The starting design is a 63-residue minibinder with three helices, and its target is a DUF4298 domain-containing protein from Neobacillus.

Target sequence: MEQIIQFDNQLMEKILILEEECQKLSEQFKLQFQTEFQQGQSLSIDVVRLRKGKEASSDDLFEEDYESFIEIGLEHDGEYFPNGYIPLWKCKCEWLQKTGYLTCREIDDIKKTLTALLNEMVEDYGQETP

Starting binder sequence: VELSAEEQAALLRFLFEQGMMPASFYRKLVRLLKAAPPNSRRRREILRVIARMERRYLRRRRQ

In silico complex, binder last:
């Protein structure tokens, strides 16, 4: 991840676009890959936004302890199992200065990471006989 | 091979400390690992998740 110490409107817009593009990508991959899993296996792919461990919105993206990431998991037999995580943006405040950490991956790299993870999940879960 | 529950927890904590998962993931996996009976499907699923994250950690470290 790239470290950022200068917070301006250009950075804010870049993060908003990234999070929105990743949410659209997550929905596309969820629909595409759901058919690869067995009945009773529910795929979950979402952009998650947290601040201090609690749900947040993109309005908080420059706030201390904000983080956003793609979360990938599977619900099976009524239990959710987190399977993967792709960090997007994190904002910290240490003593005197806010420091941001932005993913160095472009959308195409995120797609490759998702595809690799989902193929591994399909192999692990989709080959079991009910 | 067959890690004890304590060894599994230690590996999970190490991966969390290396930034391989957010705190919410770590807390969920710890709870699931504590509740999973030995030699259960539930424990095997947790171990697969941990192994996947370990492989990603090792790949990142070689970069």
């Amino acid at each position: 991840m790239e470290q950022i110490i200068q917070f301006d409107n250009q950075l804010m817009e870049k993060i908003l676009i990234l999070e929105e593009e990743c949410q659209k990508l997550s929905e596309q991959f969820k629909l595409q890959f759901q058919t690869e899993f067995q009945q009773g296996q529910s795929l979950s792919i979402d952009v998650v936004r947290l601040r201090k461990g609690k749900e947040a919105s993109s309005d908080d993206l420059f706030e201390e302890d904000y983080e956003s990431f793609i979360e990938i998991g599977l619900e099976h037999d009524g239990e959710y199992f987190p399977n993967g995580y792709i960090p997007l943006w994190k904002c910290k405040c240490e003593w005197l200065q806010k420091t941001g950490y932005l993913t160095c991956r472009e959308i195409d790299d995120i797609k490759k990471t998702l595809t690799a993870l989902l193929n591994e999940m399909v192999e692990d879960y989709g080959q079991e006989t009910p | 091979v067959e890690l004890s529950a304590e060894e599994q927890a230690a590996l999970l904590r190490f991966l969390f400390e290396q930034g391989m998962m957010p705190a919410s993931f770590y807390r969920k996996l710890v709870r699931l690992l504590k509740a999973a009976p030995p030699n259960s499907r539930r424990r095997r699923e947790i171990l697969r998740v941990i192994a996947r994250m370990e492989r990603r950690y090792l790949r990142r470290r070689r970069q």

The binder's second helix and the loop before it lie across the target's strands, around Phe81, Pro82 and Tyr85. Its third helix runs from there along a helical stretch of the target rich in acids, including Glu120, Asp124 and Glu128. Every structure and outcome here is computed, and none has been measured. Each step modifies the best design so far and is compared with it.

The first step is p.Pro22Val + p.Phe25Ile + p.Arg52His. Pro22 rests on the target's Phe69 and Tyr85, Phe25 covers its Glu71, Pro82, Gly84 and Tyr85, and Arg52 bonds to its Asn83 and Asp124. Predicted affinity is lower, and the variant cannot be placed reliably. Three interface residues change at once, so none can be singled out.

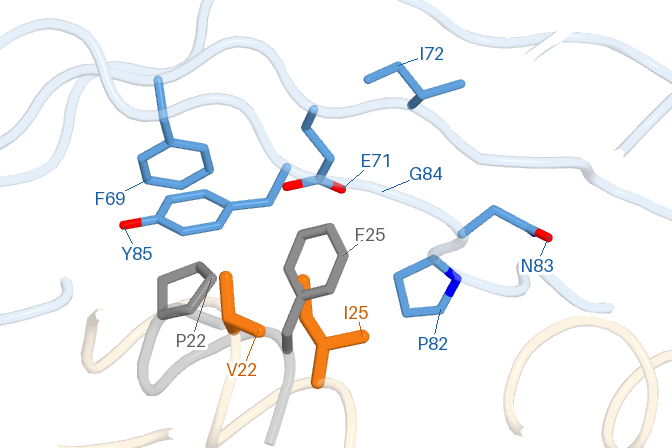
Binder substitutions p.Phe25Ile and p.Pro22Val, laid onto the earlier pose near the target's Phe69, Pro82 and Tyr85, with old side chains gray, new ones orange and target residues blue. Here and below, any dashes link polar atoms that lie close in one sampled model; the discussion ignores those that don't recur across predictions.

In p.Leu32Phe, a leucine touching the target's Glu79 and Phe81 becomes aromatic. The score is about level, and leucine stays. The ring meets the target's Phe81 and Pro82, apparently trading one contact for another.

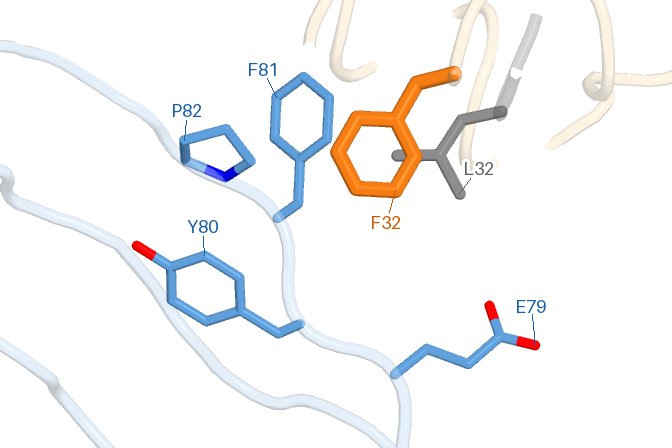
Binder p.Leu32Phe beside the target's Glu79, Phe81 and Pro82.

Next comes p.Phe25Tyr + p.Val49Gln, altering the ring over the target's Pro82 and Gly84 and a valine against its Asn83. The variant is inferior by the score, with no dependable pose. Both substitutions add polar groups, which may be costly to bury.

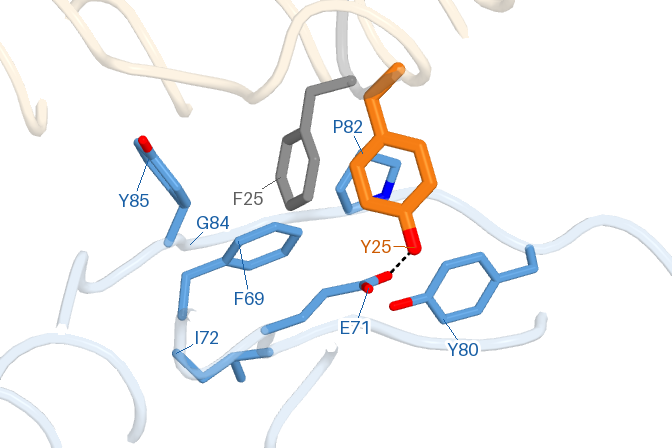
Binder p.Phe25Tyr near the target's Glu71, Pro82, Gly84 and Tyr85.

The step p.Met20Val + p.Arg42Lys + p.Val49Thr involves a methionine grazing the target's Tyr85, an arginine on its Glu79 and Phe81, and the valine at its Asn83. Predicted affinity hardly moves, and nothing is kept. Lys42 preserves the salt bridge to Glu79, Thr49 hydrogen-bonds to the target's Pro82 backbone, and the Val20 backbone bonds to Tyr85. The new bonds may merely replace bonds to water.

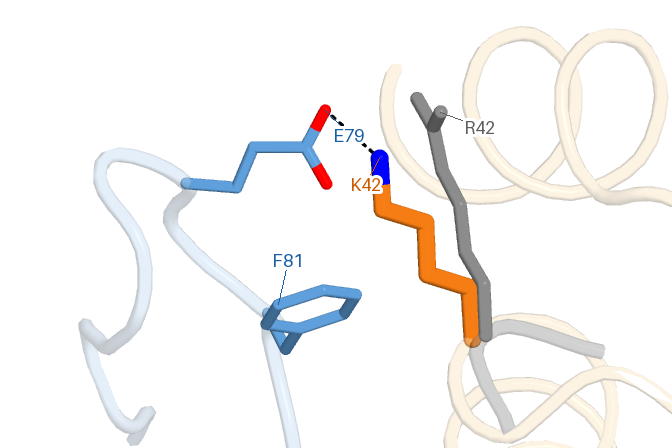
Binder p.Arg42Lys with the target's Glu79 and Phe81.

In p.Glu45Ile + p.Val49Ile, the valine at the target's Asn83 changes along with a glutamate that hydrogen-bonds to its His76 and lies against its Phe81 and Tyr125. Predicted affinity is much higher, making this the best design so far. Ile45 keeps both aromatic neighbors, Ile49 now reaches Phe81, and the binder's Arg41 takes up the bond to His76. Hydrocarbon probably suits these rings better than a carboxylate, especially on an acidic target, though the two substitutions share the credit.

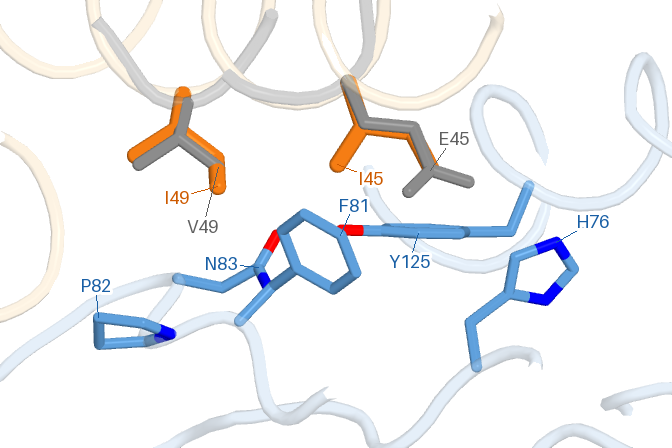
Binder p.Glu45Ile and p.Val49Ile among the target's His76, Phe81, Asn83 and Tyr125.

With p.Ile45Ala, the side chain lying on the target's Phe81 and Tyr125 shrinks to a methyl group. The result is inferior by the score, so isoleucine stays. Alanine touches Phe81 but loses Tyr125, which suggests that this position needs enough bulk to span both rings.

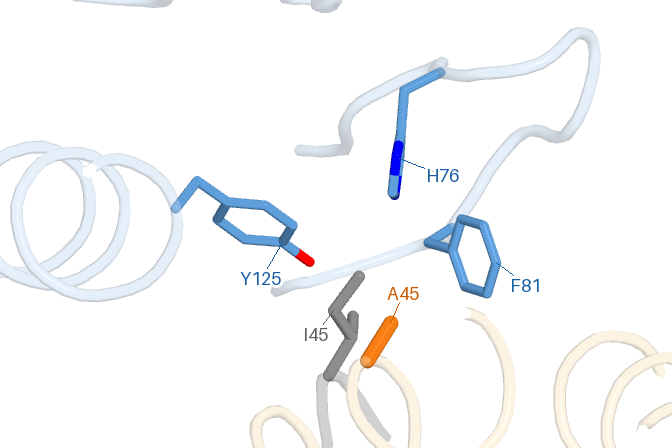
Binder p.Ile45Ala near the target's His76, Phe81 and Tyr125.

The pair p.Arg48Gln + p.Arg56Met replaces an arginine engaging the target's Asp124 and Glu128 and another that only brushes its surface. Predicted affinity is essentially unchanged, and neither is adopted. Gln48 still leans on Asp124, while Met56 finds no lasting partner. The lost salt bridge to Glu128 seems dispensable.

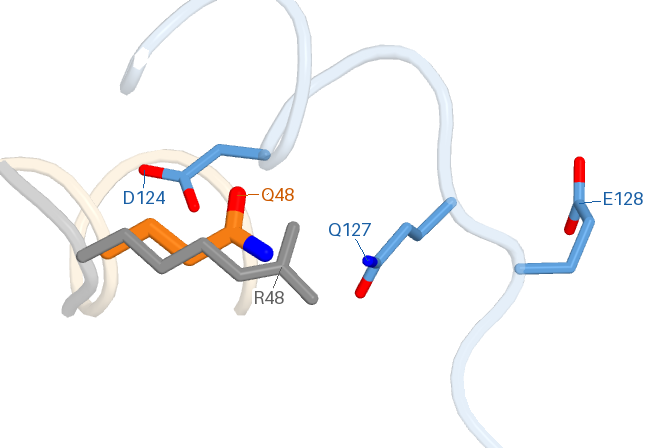
Binder p.Arg48Gln beside the target's Asp124, Gln127 and Glu128.

In p.Arg31His + p.Arg41Asn + p.Arg42Trp, Arg31 has no regular partner, Arg41 engages the target's His76, Asp77 and Glu128, and Arg42 pairs with its Glu79. Predicted affinity comes out lower, and the set is dropped. His31 stays unengaged, Asn41 only skims Glu128, and Trp42 covers the target's Glu79 and Phe81 without a salt bridge. Removing positive charge from this acidic edge is a likely cause.

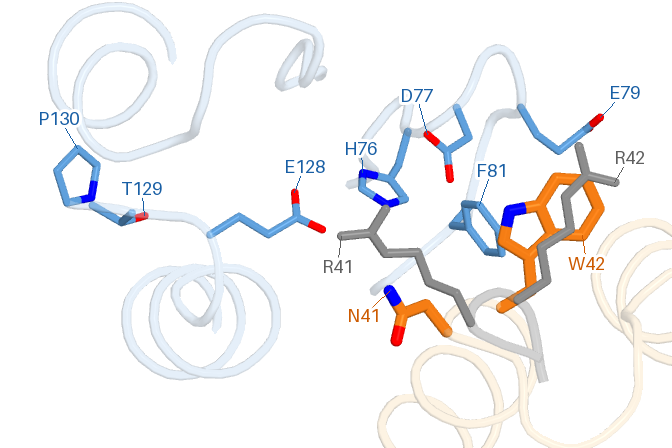
Binder p.Arg41Asn and p.Arg42Trp near the target's His76, Asp77, Glu79, Phe81 and Glu128.

The step p.Arg48His + p.Arg55Tyr replaces arginines that form salt bridges with the target's Glu128 and Glu120, respectively. By the score it is inferior and is set aside. His48 retains contact with the target's Asp124, but Tyr55 holds nothing. Since glutamine was tolerated at 48, suspicion falls on the lost Arg55 bridge or the fit of histidine.

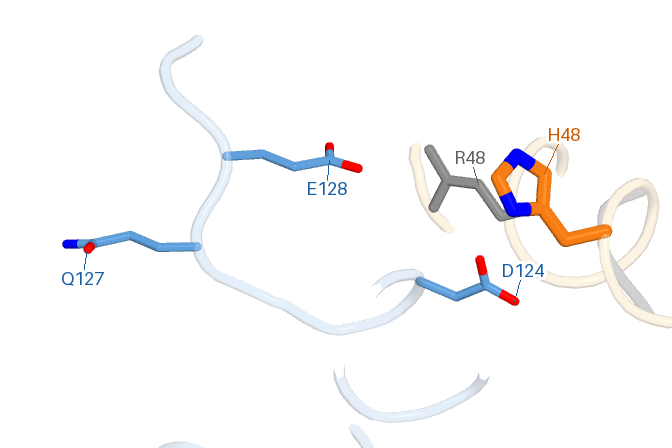
Binder p.Arg48His beside the target's Asp124, Gln127 and Glu128.

In p.Arg44Gln + p.Arg52Leu, Arg44 pairs with the target's Glu128, while Arg52 hydrogen-bonds to its Asn83 and bridges its Glu120 and Asp124. The variant has lower predicted affinity and is discarded. Gln44 loses touch, and Leu52 merely rests on Glu120. The missing polar links plausibly explain the decline.

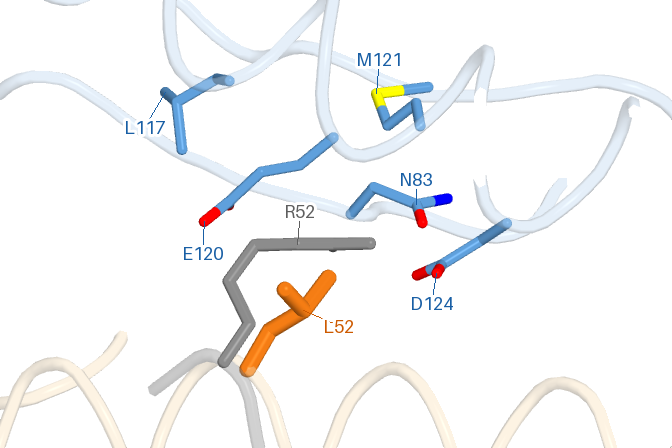
Binder p.Arg52Leu near the target's Asn83, Glu120 and Asp124.

Then comes p.Lys28Tyr + p.Leu29Met + p.Arg55Lys. Lys28 and Leu29 both touch the target's Pro82, Lys28 also pairs with its Glu71, and Arg55 pairs with its Glu120. This variant is far inferior by the score, and its position on the target is uncertain. Crowding around Pro82 is possible, but there are no trustworthy contacts to confirm it.

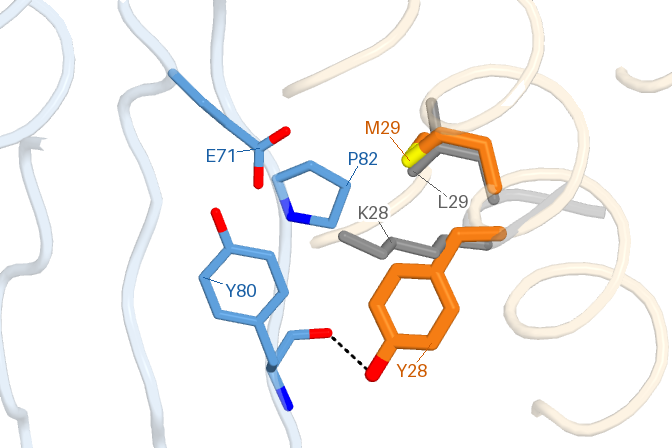
Binder p.Lys28Tyr and p.Leu29Met near the target's Glu71, Tyr80 and Pro82.

The step p.Lys28His + p.Arg42Lys + p.Arg56His changes the lysine at the target's Glu71 and Pro82, the arginine on its Glu79 and Phe81, and the loosely placed Arg56. Predicted affinity is higher, and all three are carried forward. His28 stays on Pro82 and hydrogen-bonds to the target's Tyr80 backbone, Lys42 keeps the Glu79 bridge, and His56 bonds to the target's Glu120. The histidines' new bonds may account for the gain, although neither is tested alone.

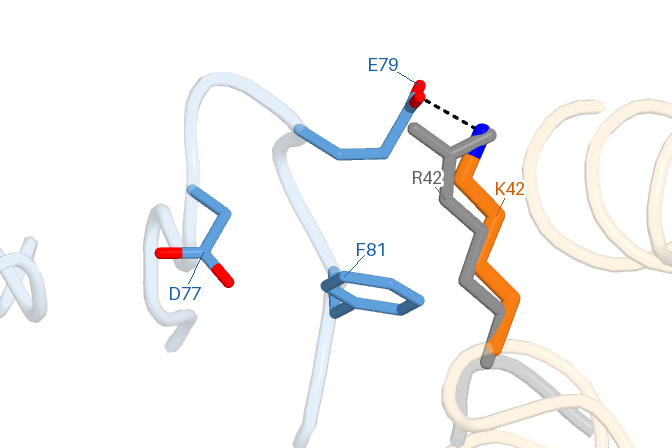
Binder p.Arg42Lys with the target's Asp77, Glu79 and Phe81.

With p.Arg59Glu, the charge is reversed at a residue that has no persistent target contact. The score stays about the same, and arginine remains. Glutamate also touches nothing, so this position is probably too remote for its charge to matter much.

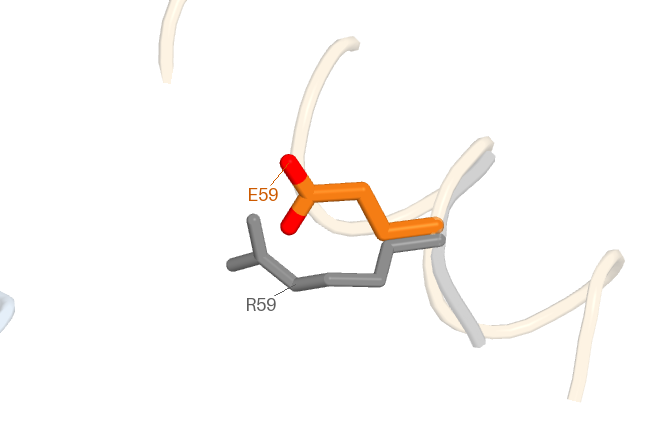
Binder p.Arg59Glu, with no target residue close enough to be drawn.

The substitution p.Ile49Phe enlarges the side chain against the target's Phe81 and Asn83. Predicted affinity is lower, so isoleucine is retained. The ring keeps Asn83 but loses Phe81, implying that shape counts here as well as hydrophobicity.

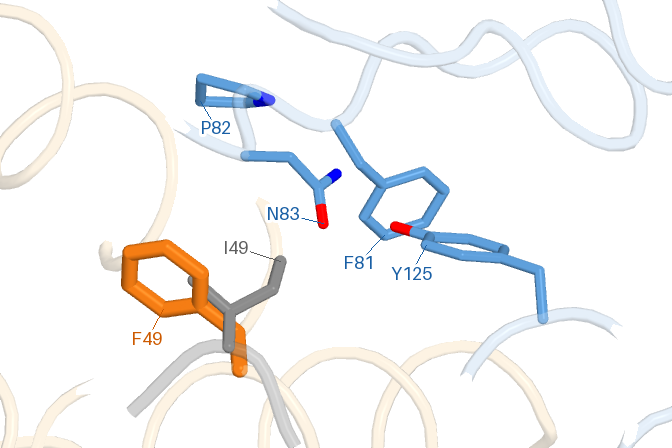
Binder p.Ile49Phe near the target's Phe81, Asn83 and Tyr125.

In p.Arg52Lys, the charge is conserved at the residue linking the target's Asn83, Glu120 and Asp124. The variant is markedly inferior by the score, and arginine stays. Lysine keeps the Asp124 bridge but loses the one to Glu120 and the hydrogen bonds to Asn83. Arginine's broad guanidinium group can serve several partners at once, which probably matters more than charge alone and fits the earlier losses involving histidine and leucine.

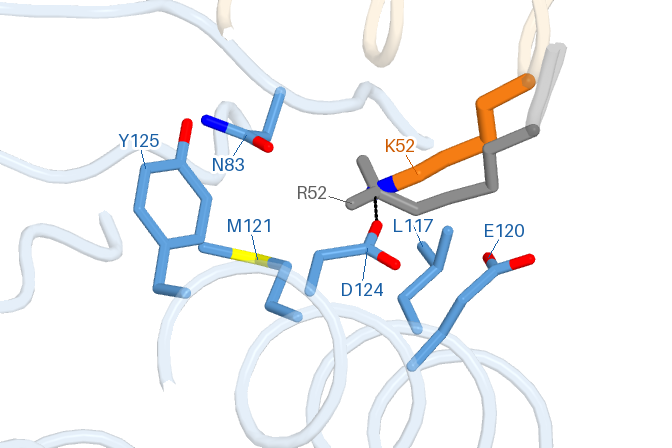
Binder p.Arg52Lys among the target's Asn83, Glu120 and Asp124.

The substitution p.Arg48Ile removes an arginine that now lies along the target's Asp124, hydrogen-bonds to its Gln127 and pairs with its Glu128. It is superior by the score and becomes the best design so far. Ile48 sits against the target's Asp124 and Tyr125, and the binder's Arg55 gains a bridge to Asp124. Branched hydrocarbon appears to extend the nonpolar patch to Tyr125, a contact that neither glutamine nor histidine made.

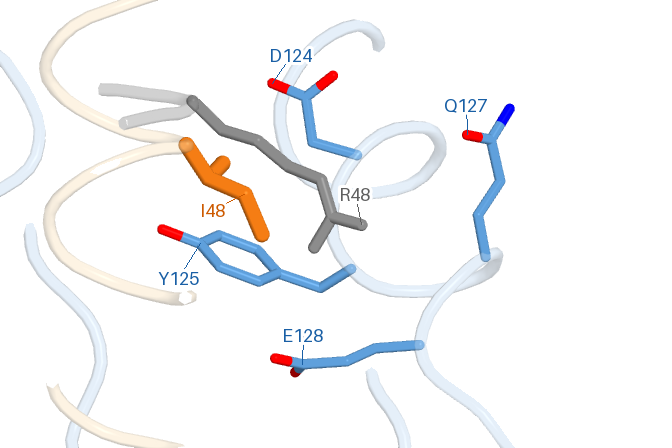
Binder p.Arg48Ile beside the target's Asp124, Tyr125, Gln127 and Glu128.

The pair p.Gln8Met + p.Pro37Gly alters first-helix and loop residues, neither in steady contact with the target. Predicted affinity is little changed, and the pair is not kept. Both replacements likewise stay clear of the interface.

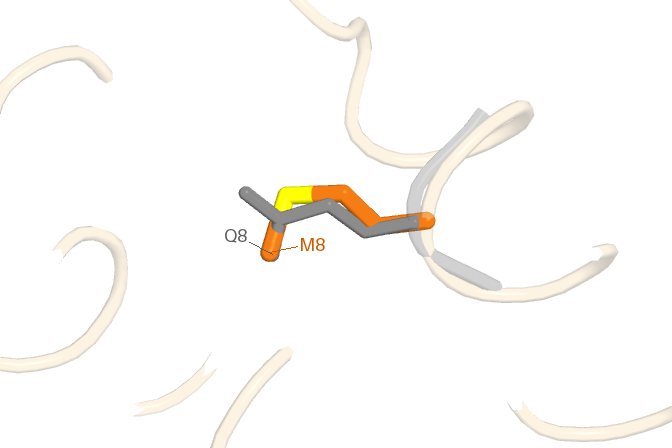
Binder p.Gln8Met, with no target residue near enough to be shown.

In p.Gly19Ala + p.Arg41Val + p.Arg44Tyr, the Gly19 backbone bonds to the target's Tyr85, Arg41 bridges its Asp77 and Glu128, and Arg44 also pairs with Glu128. Much lower predicted affinity follows, and the variant is discarded. Ala19 and Val41 only graze the target, and Tyr44 has no partner. The lost salt bridges and backbone bond could each contribute.

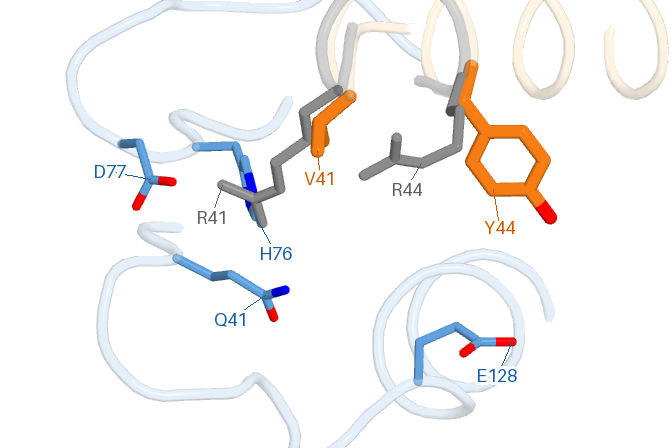
Binder p.Arg41Val and p.Arg44Tyr near the target's His76, Asp77 and Glu128.

The step p.Ala9Leu + p.Met53Phe enlarges an alanine with no stable target contact and a methionine lightly touching the target's Asn83. It proves inferior by the score and is dropped. Leu9 remains unengaged and Phe53 presses against Asn83, so the contacts do not explain the loss.

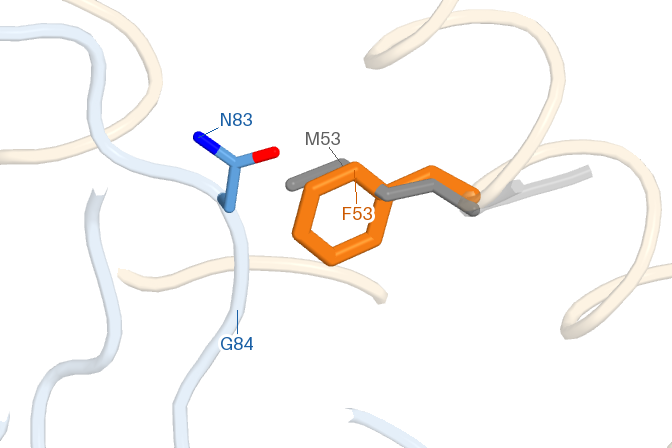
Binder p.Met53Phe beside the target's Asn83 and Gly84.

The best design overall carries p.Lys28His + p.Arg42Lys + p.Glu45Ile + p.Arg48Ile + p.Val49Ile + p.Arg56His. Its predicted affinity is far higher than that of the starting design, and its interface is modelled with confidence.

Final binder sequence: VELSAEEQAALLRFLFEQGMMPASFYRHLVRLLKAAPPNSRKRRIILIIIARMERHYLRRRRQ

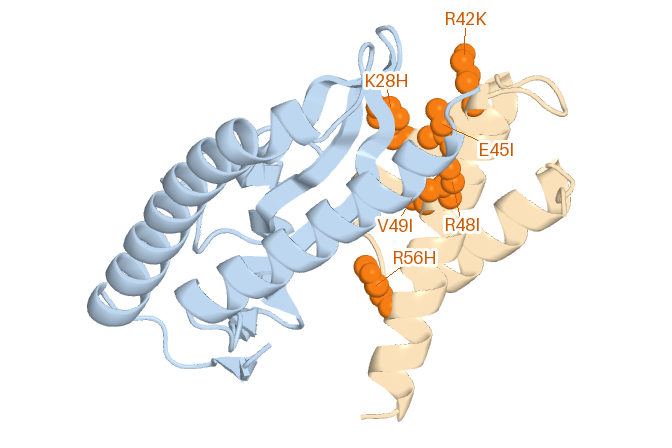
The whole final complex, with the target pale blue, the binder pale orange and side chains that differ from the start shown as orange spheres.

Against this target, the predictions favor a nonpolar center bordered by polar, mostly basic side chains. Isoleucines at binder positions 45, 48 and 49 cover the target's Phe81 and Tyr125, with alanine apparently too small at 45 and phenylalanine ill-shaped at 49. Binder position 52 needs arginine to join the target's Asn83 to its acidic helix, and even lysine falls well short.

At the border, the predictions favor positive charge at binder positions 41, 42, 44 and 55, facing the target's acids, and histidines as hydrogen-bond partners at 28 and 56. They also favor leaving the binder's Gly19, Pro22, Phe25 and Leu29 in place over the target's Pro82 and Tyr85. The evidence for these border and strand-facing positions comes only from combined substitutions. The changes to avoid are stripping several basic residues from the border and adding bulk on the assumption that more contact must help.